Designing a Minibinder Against Acylphosphatase-2

The binder covers a patch of acylphosphatase-2 made of a glycine-containing loop, the helix that follows it, a neighbouring strand and the C-terminal tyrosine. This surface offers exposed backbone, charged side chains and small hydrophobic areas to a minibinder of 78 residues.

Target sequence: MANLAKATGKLKSVDYEVFGRVQGVCFRMYTEDEARKLGVVGWVKNTRQGTVTGQVQGPEDKVNSMKAWLSRVGSPSSRIDRIDFNDEKEITKLQYNGFSTRY

Starting binder sequence: EVVRMKAKSKEGFDLIVEIRRKKNPIQGFIYYEDEEYTDLQDDVAIRASPEEIKKMSDEELKRVVKKFIYKNGLIKNL

Predicted complex (target, then binder):
Amino acid sequence: MANLAKATGKLKSVDYEVFGRVQGVCFRMYTEDEARKLGVVGWVKNTRQGTVTGQVQGPEDKVNSMKAWLSRVGSPSSRIDRIDFNDEKEITKLQYNGFSTRY
Amino acid sequence: EVVRMKAKSKEGFDLIVEIRRKKNPIQGFIYYEDEEYTDLQDDVAIRASPEEIKKMSDEELKRVVKKFIYKNGLIKNL
Repeated sequence: MANLAKATGKLKSVDYEVFGRVQGVCFRMYTEDEARKLGVVGWVKNTRQGTVTGQVQGPEDKVNSMKAWLSRVGSPSSRIDRIDFNDEKEITKLQYNGFSTRY
Repeated sequence: EVVRMKAKSKEGFDLIVEIRRKKNPIQGFIYYEDEEYTDLQDDVAIRASPEEIKKMSDEELKRVVKKFIYKNGLIKNL
């Protein structure tokens, strides 16, 4: 019981949109890799406007780590100019089974 | 080095898929055929080692990319 409560702490959900040179640079593949490493779930997609958007869900500390990666790291060939986070909220359960690229 | 193939979108529009044979990953860029390849519809990245990529013929590259983009709903038919 104590281990479960500690491990699952507060679950968070956040939407994001990444601006810059983020399409055609394998951004989504590296996003999947990082999400799986951190143990967060959700999805990532290219938009018609040239951005990368998606949703991340997981334990608050892991979501915070993923936000940092999306903000400052990205794929090797990317250039991240700006990121918007929206609808950040606490959730009671994860809405995805893994992390996937949408097309 | 660039390999190109034709495909059809889910809506039936003619597409050109441009495949780039860099170290890794295999990258595919998807455009409408009638545009000057300036309106990117999507791109894909398929993990493969540099050694695997070097050994692939153009036809093997096309097959790998076509199956990937079909599986992910970017084109209508294999």

Every structure and binding outcome here is computed, and none is measured. Each design is made from, and compared with, the best so far, called the reference, which is initially the starting binder.

In our computational screen, Asp43Phe with Leu74Met is predicted to weaken binding greatly. Asp43, on the binder's fourth strand, hydrogen-bonds to target Asn46 and the Gly24 backbone and forms a salt bridge with Arg28, while binder loop residue Leu74 rests against target Tyr103. The mutant has no reliable docked position. A phenyl ring cannot replace those polar contacts, a plausible cause, although the two mutations are not separated.

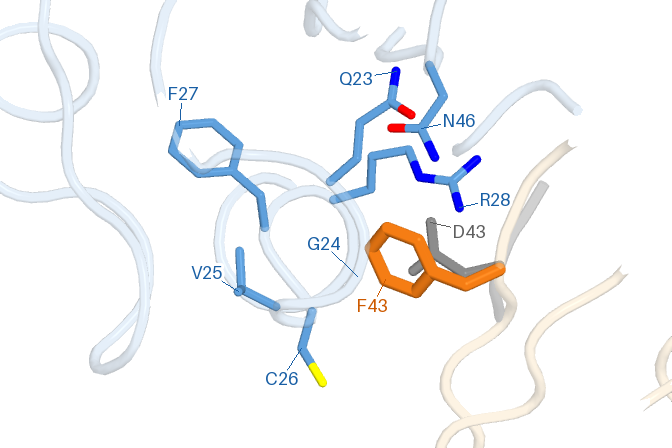
Asp43Phe overlaid on the reference pose near target Gly24, Arg28 and Asn46, with the old side chain gray, the new one orange and target residues blue. Each close-up shows one of several predicted models, with close polar atoms joined by dashes; the text follows the consensus of the predictions, so the two can differ.

The mutant carrying Phe29Leu, Asp43Tyr and Arg47Lys is classified by prediction as strongly affinity-reducing. In the reference, third-strand Phe29 covers target Gly24, and fourth-strand Arg47 lies against target Met29 and pairs with Asp33. No dependable complex emerges, and an aromatic ring at position 43 is again a suspect.

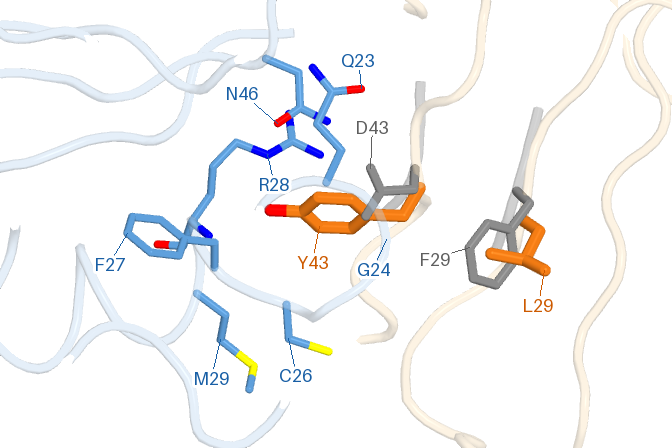
Asp43Tyr and Phe29Leu overlaid on the reference pose near target Gly24, Arg28 and Asn46.

If Gln27Leu, Asp43Glu and Arg47Tyr are tested together, they should come out far behind the reference. Third-strand Gln27 hydrogen-bonds to the target's Gly24 backbone and touches Cys26. The mutant cannot be placed with confidence, perhaps because leucine cannot make that bond and tyrosine cannot form the salt bridge with target Asp33.

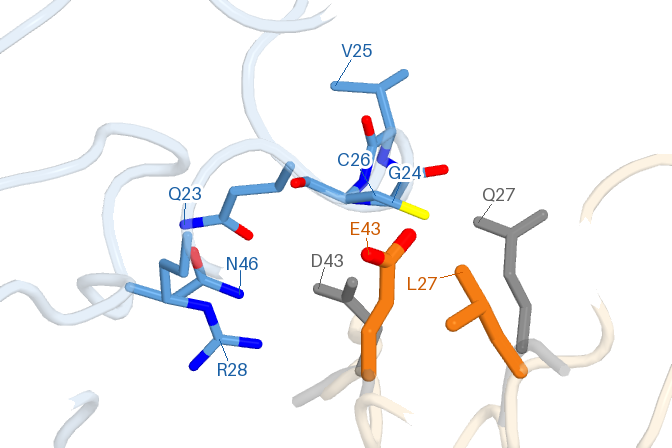
Asp43Glu and Gln27Leu overlaid on the reference pose near target Gly24, Cys26 and Arg28.

With Val44Asn, the modelled binder appears to bind much less tightly. Fourth-strand Val44 packs against target Tyr103, and replacing it is enough to leave the docking uncertain. A polar amide probably suits both the ring and the strand less well than a branched hydrophobic side chain.

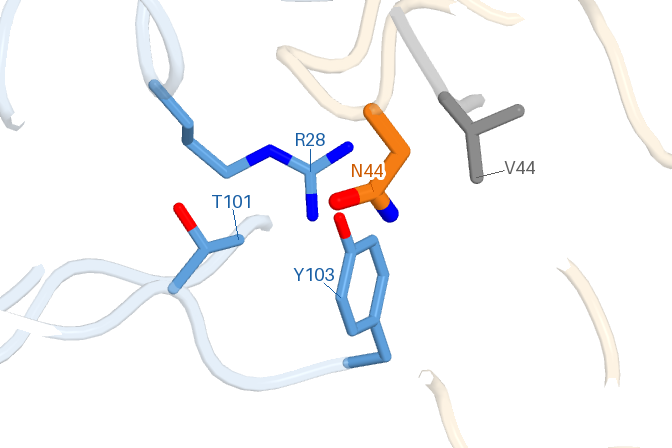
Val44Asn overlaid on the reference pose near target Arg28, Thr101 and Tyr103.

Against the reference, Phe29Ile with Leu74Phe is predicted to make a much poorer binder. The original residues meet target Gly24 and Tyr103 respectively, but no trustworthy arrangement is found for their replacements. Both remain hydrophobic, which suggests a problem of shape at one or both sites.

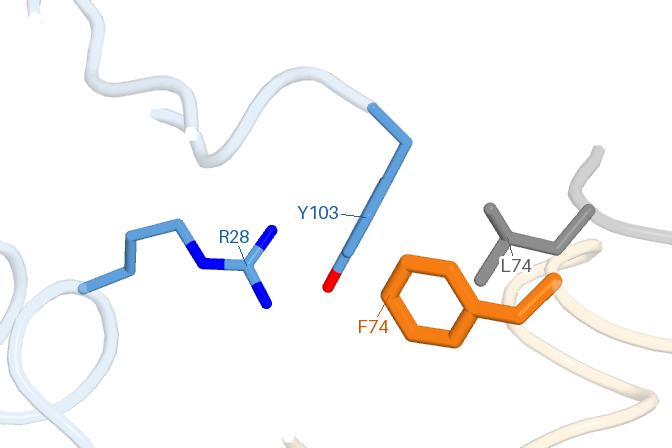
Leu74Phe beside target Arg28 and Tyr103.

The screen predicts that Gln27Lys, Asn72Tyr and Leu74Val together weaken binding sharply. Asn72, on the binder's second helix, joins Leu74 against target Tyr103, while Gln27 holds the target loop. Both regions change at once, and without a credible complex the cause stays unresolved.

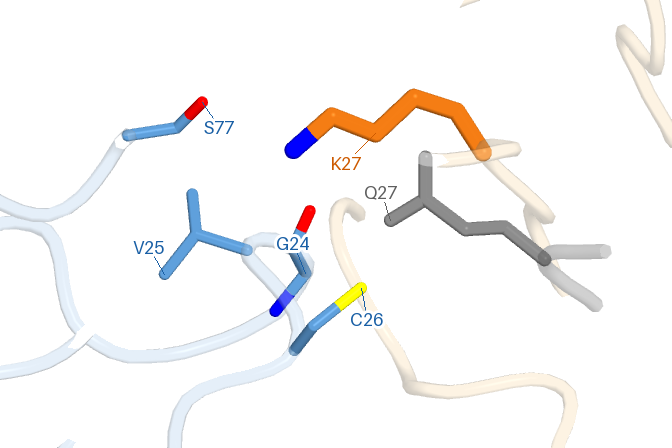
Gln27Lys overlaid on the reference pose near target Gly24, Val25 and Cys26.

For Leu74Gln, the computed classification is affinity-enhancing, and this design becomes the reference. Glutamine lies against target Tyr103 as leucine does, so this loop position seems to tolerate polarity. Binder Gln41 loses its hydrogen bond to target Arg48, and binder Phe68 leaves Tyr103; the contacts do not explain the gain.

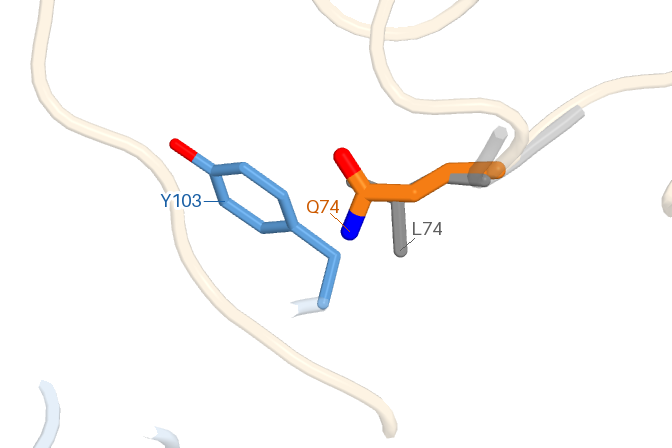
Leu74Gln beside target Tyr103.

If Pro25His is tested, it should fall behind the reference. At this third-strand position, proline and histidine both touch target Cys26 and Met29. No lost contact accounts for the decline, though proline's compact, rigid ring may fit this setting better.

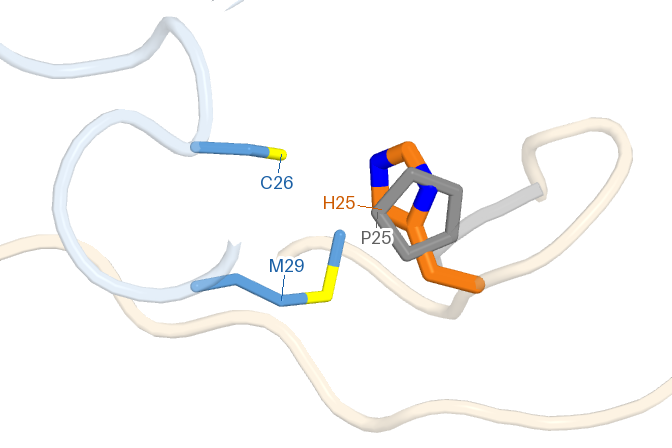
Pro25His beside target Cys26 and Met29.

With Pro25His, Phe29Leu and Asp43Glu, the binder appears in the model to bind far less tightly. His25 keeps proline's partners, but Leu29 only grazes target Gly24. Glu43 hydrogen-bonds to the backbone of target Gly24 and Cys26 while giving up the Arg28 salt bridge and the Asn46 bond. Binder Asp42 also releases Asn46, and these losses may together outweigh the new contact.

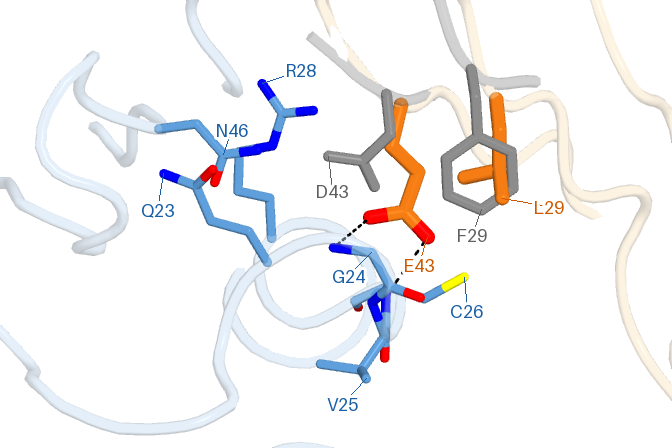
Asp43Glu and Phe29Leu near target Gly24, Cys26, Arg28 and Asn46.

Compared with the reference, Pro25His with Asn72His is predicted to give a far poorer binder. Pro25 meets target Cys26 and Met29, and Asn72 meets Tyr103, but the histidines' contacts cannot be reliably assigned. The drop exceeds that of Pro25His alone, suggesting that Asn72His adds a cost in this background.

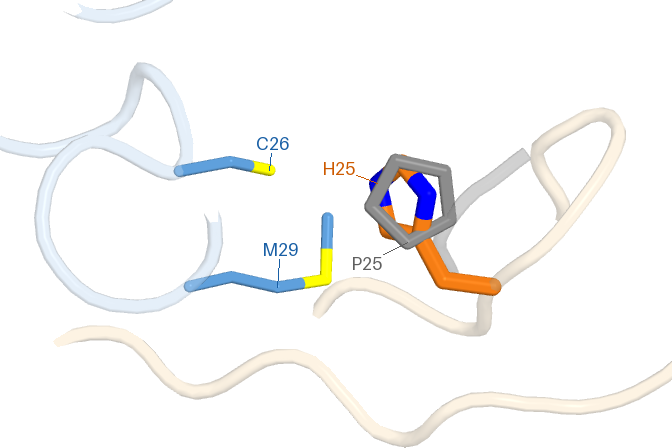
Pro25His near target Cys26 and Met29.

In the screen, Ile69Met with Gln74Leu is predicted to strengthen binding, and both are carried forward. The restored Leu74 keeps the contact with target Tyr103, which binder Phe68 regains and Val44 largely loses. Neither residue at position 69, in the second helix, steadily touches the target. Yet Ile69Met is now the only difference from the starting binder, so it seems to help indirectly, perhaps by adjusting how the helix packs.

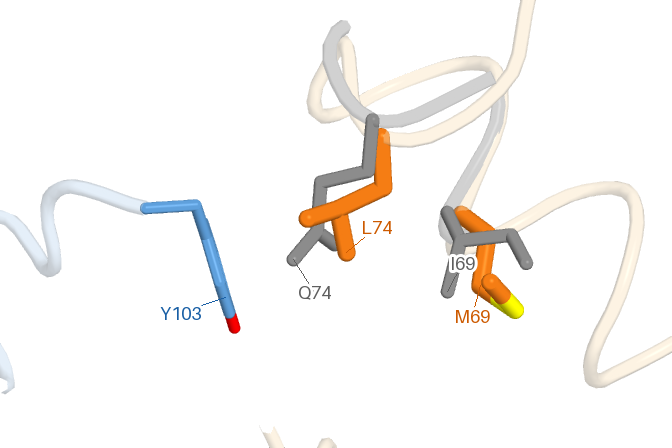
Gln74Leu and Ile69Met with target Tyr103.

On this new reference, Pro25His is classified computationally as affinity-reducing. Histidine again retains target Cys26 and Met29. Binder Val44 returns to Tyr103, but Asp43 loses its hydrogen bonds to target Gly24 and Asn46, suggesting that the larger ring disturbs the interface farther along.

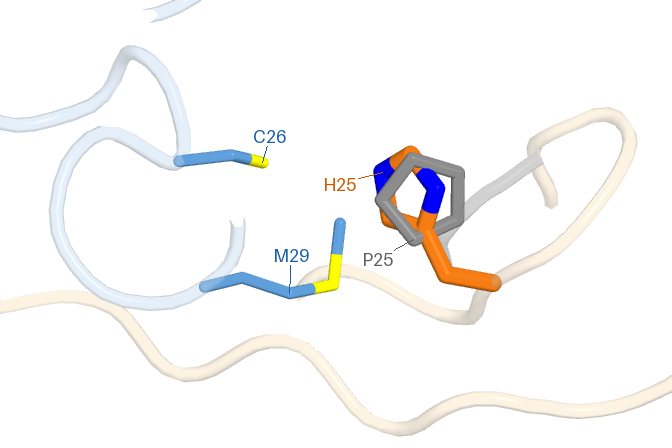
Pro25His with target Cys26 and Met29.

A design with Gln27Asp, Tyr32Arg and Leu74Ile is expected to finish far behind the reference. Before mutation, Gln27 bonds to the target's Gly24 backbone, third-strand Tyr32 brushes target Arg48, and Leu74 meets Tyr103. No convincing complex results. Aspartate may be too short, arginine may repel Arg48, or isoleucine may pack awkwardly.

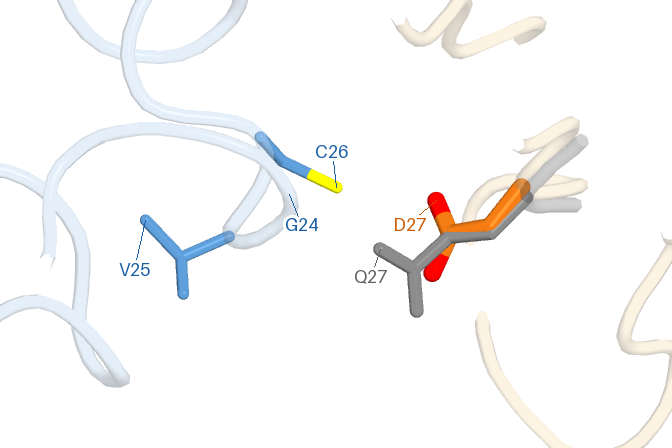
Gln27Asp beside target Gly24, Val25 and Cys26.

With Pro25Arg, Val44Ala and Phe68Tyr, predicted binding appears much looser. A long, charged side chain replaces the proline beside target Cys26 and Met29. Near target Tyr103, the marginal Val44 shrinks and the contacting Phe68 gains a hydroxyl. The binder's placement becomes uncertain, and any of these changes could contribute.

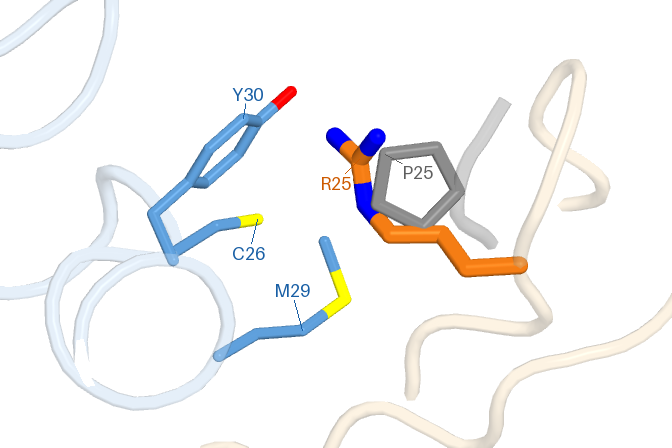
Pro25Arg beside target Cys26, Met29 and Tyr30.

Against the reference, Pro25His, Asp43Glu and Asn72His are predicted to make a better binder, and all three are kept. His25 still touches target Cys26 and Met29, and His72 touches Tyr103. The longer Glu43 hydrogen-bonds to the backbone of target Val25 and Cys26, replacing aspartate's bonds to Gly24 and Asn46 and its salt bridge, while the backbone hydrogen bond to Arg28 persists. Binder Gln27 and Asp42 lose their bonds to Gly24 and Asn46 respectively. A carboxylate suits a loop's backbone amides, which may explain the gain, but each mutation has also appeared in a losing design, so the benefit seems to depend on the combination and background.

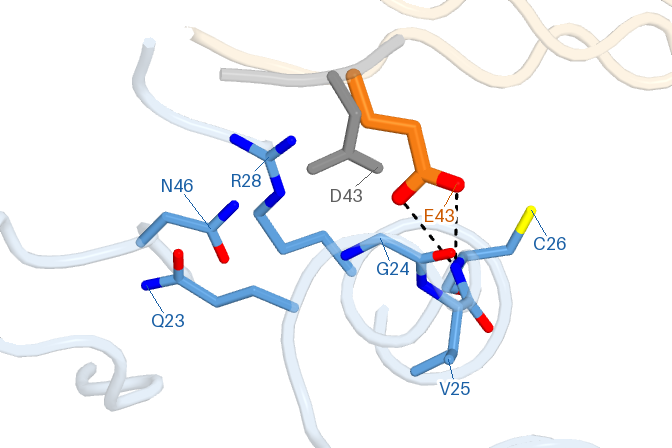
Asp43Glu near target Gly24, Val25, Cys26 and Arg28.

Our screen predicts that Lys22Tyr, Phe29Leu and Gln41Lys strengthen binding, and these too are retained. Binder positions 22, in a loop, and 41, on the fourth strand, make no lasting target contact before or after. Leu29 covers target Gly24 as phenylalanine does. Gln27 recovers its bond to the Gly24 backbone, while His25 leaves Cys26. The recovered bond may help, but no single mutation can be credited.

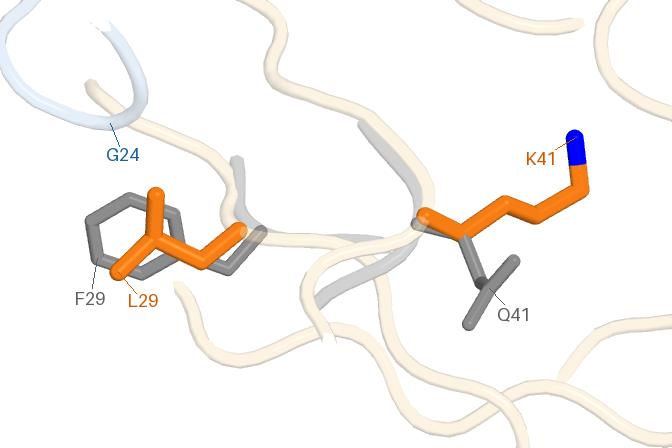
Phe29Leu and Gln41Lys with target Gly24.

This last design is the best overall and is predicted to bind far better than the starting binder, with a confidently modelled interface. It carries Lys22Tyr, Pro25His, Phe29Leu, Gln41Lys, Asp43Glu, Ile69Met and Asn72His.

Final binder sequence: EVVRMKAKSKEGFDLIVEIRRYKNHIQGLIYYEDEEYTDLKDEVAIRASPEEIKKMSDEELKRVVKKFMYKHGLIKNL

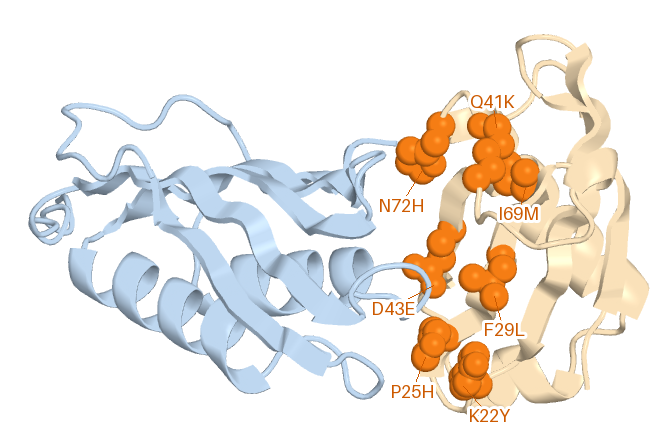
The final complex, with the target pale blue, the binder pale orange and side chains that differ from the start as orange spheres.

The predictions favor a binder that grips the backbone of the target's Gly24 to Cys26 loop, using an acidic residue at position 43, glutamate in the best design, and glutamine at 27. Nonpolar binder residues surround these bonds: Leu29 on target Gly24, Leu40 on Gln23, and the small Ala45 on Cys26 and Met29. Along the target helix they favor complementary charges, with binder Asp42 pairing with Arg28, and Arg47 pairing with Asp33 while lying across Met29 and Tyr30. Target Tyr103 is best met by the rings of binder Phe68 and His72 together with Leu74, with Met69 helping indirectly.

The predictions disfavor asparagine at binder position 44 and histidine introduced alone at 25. Aromatic residues at 43 and replacements for Gln27 or Arg47 also look risky, although that evidence comes only from combined mutations. Context matters throughout: His25, Leu29 and Glu43 fare badly together in one background, yet all belong to the design with the best predicted binding.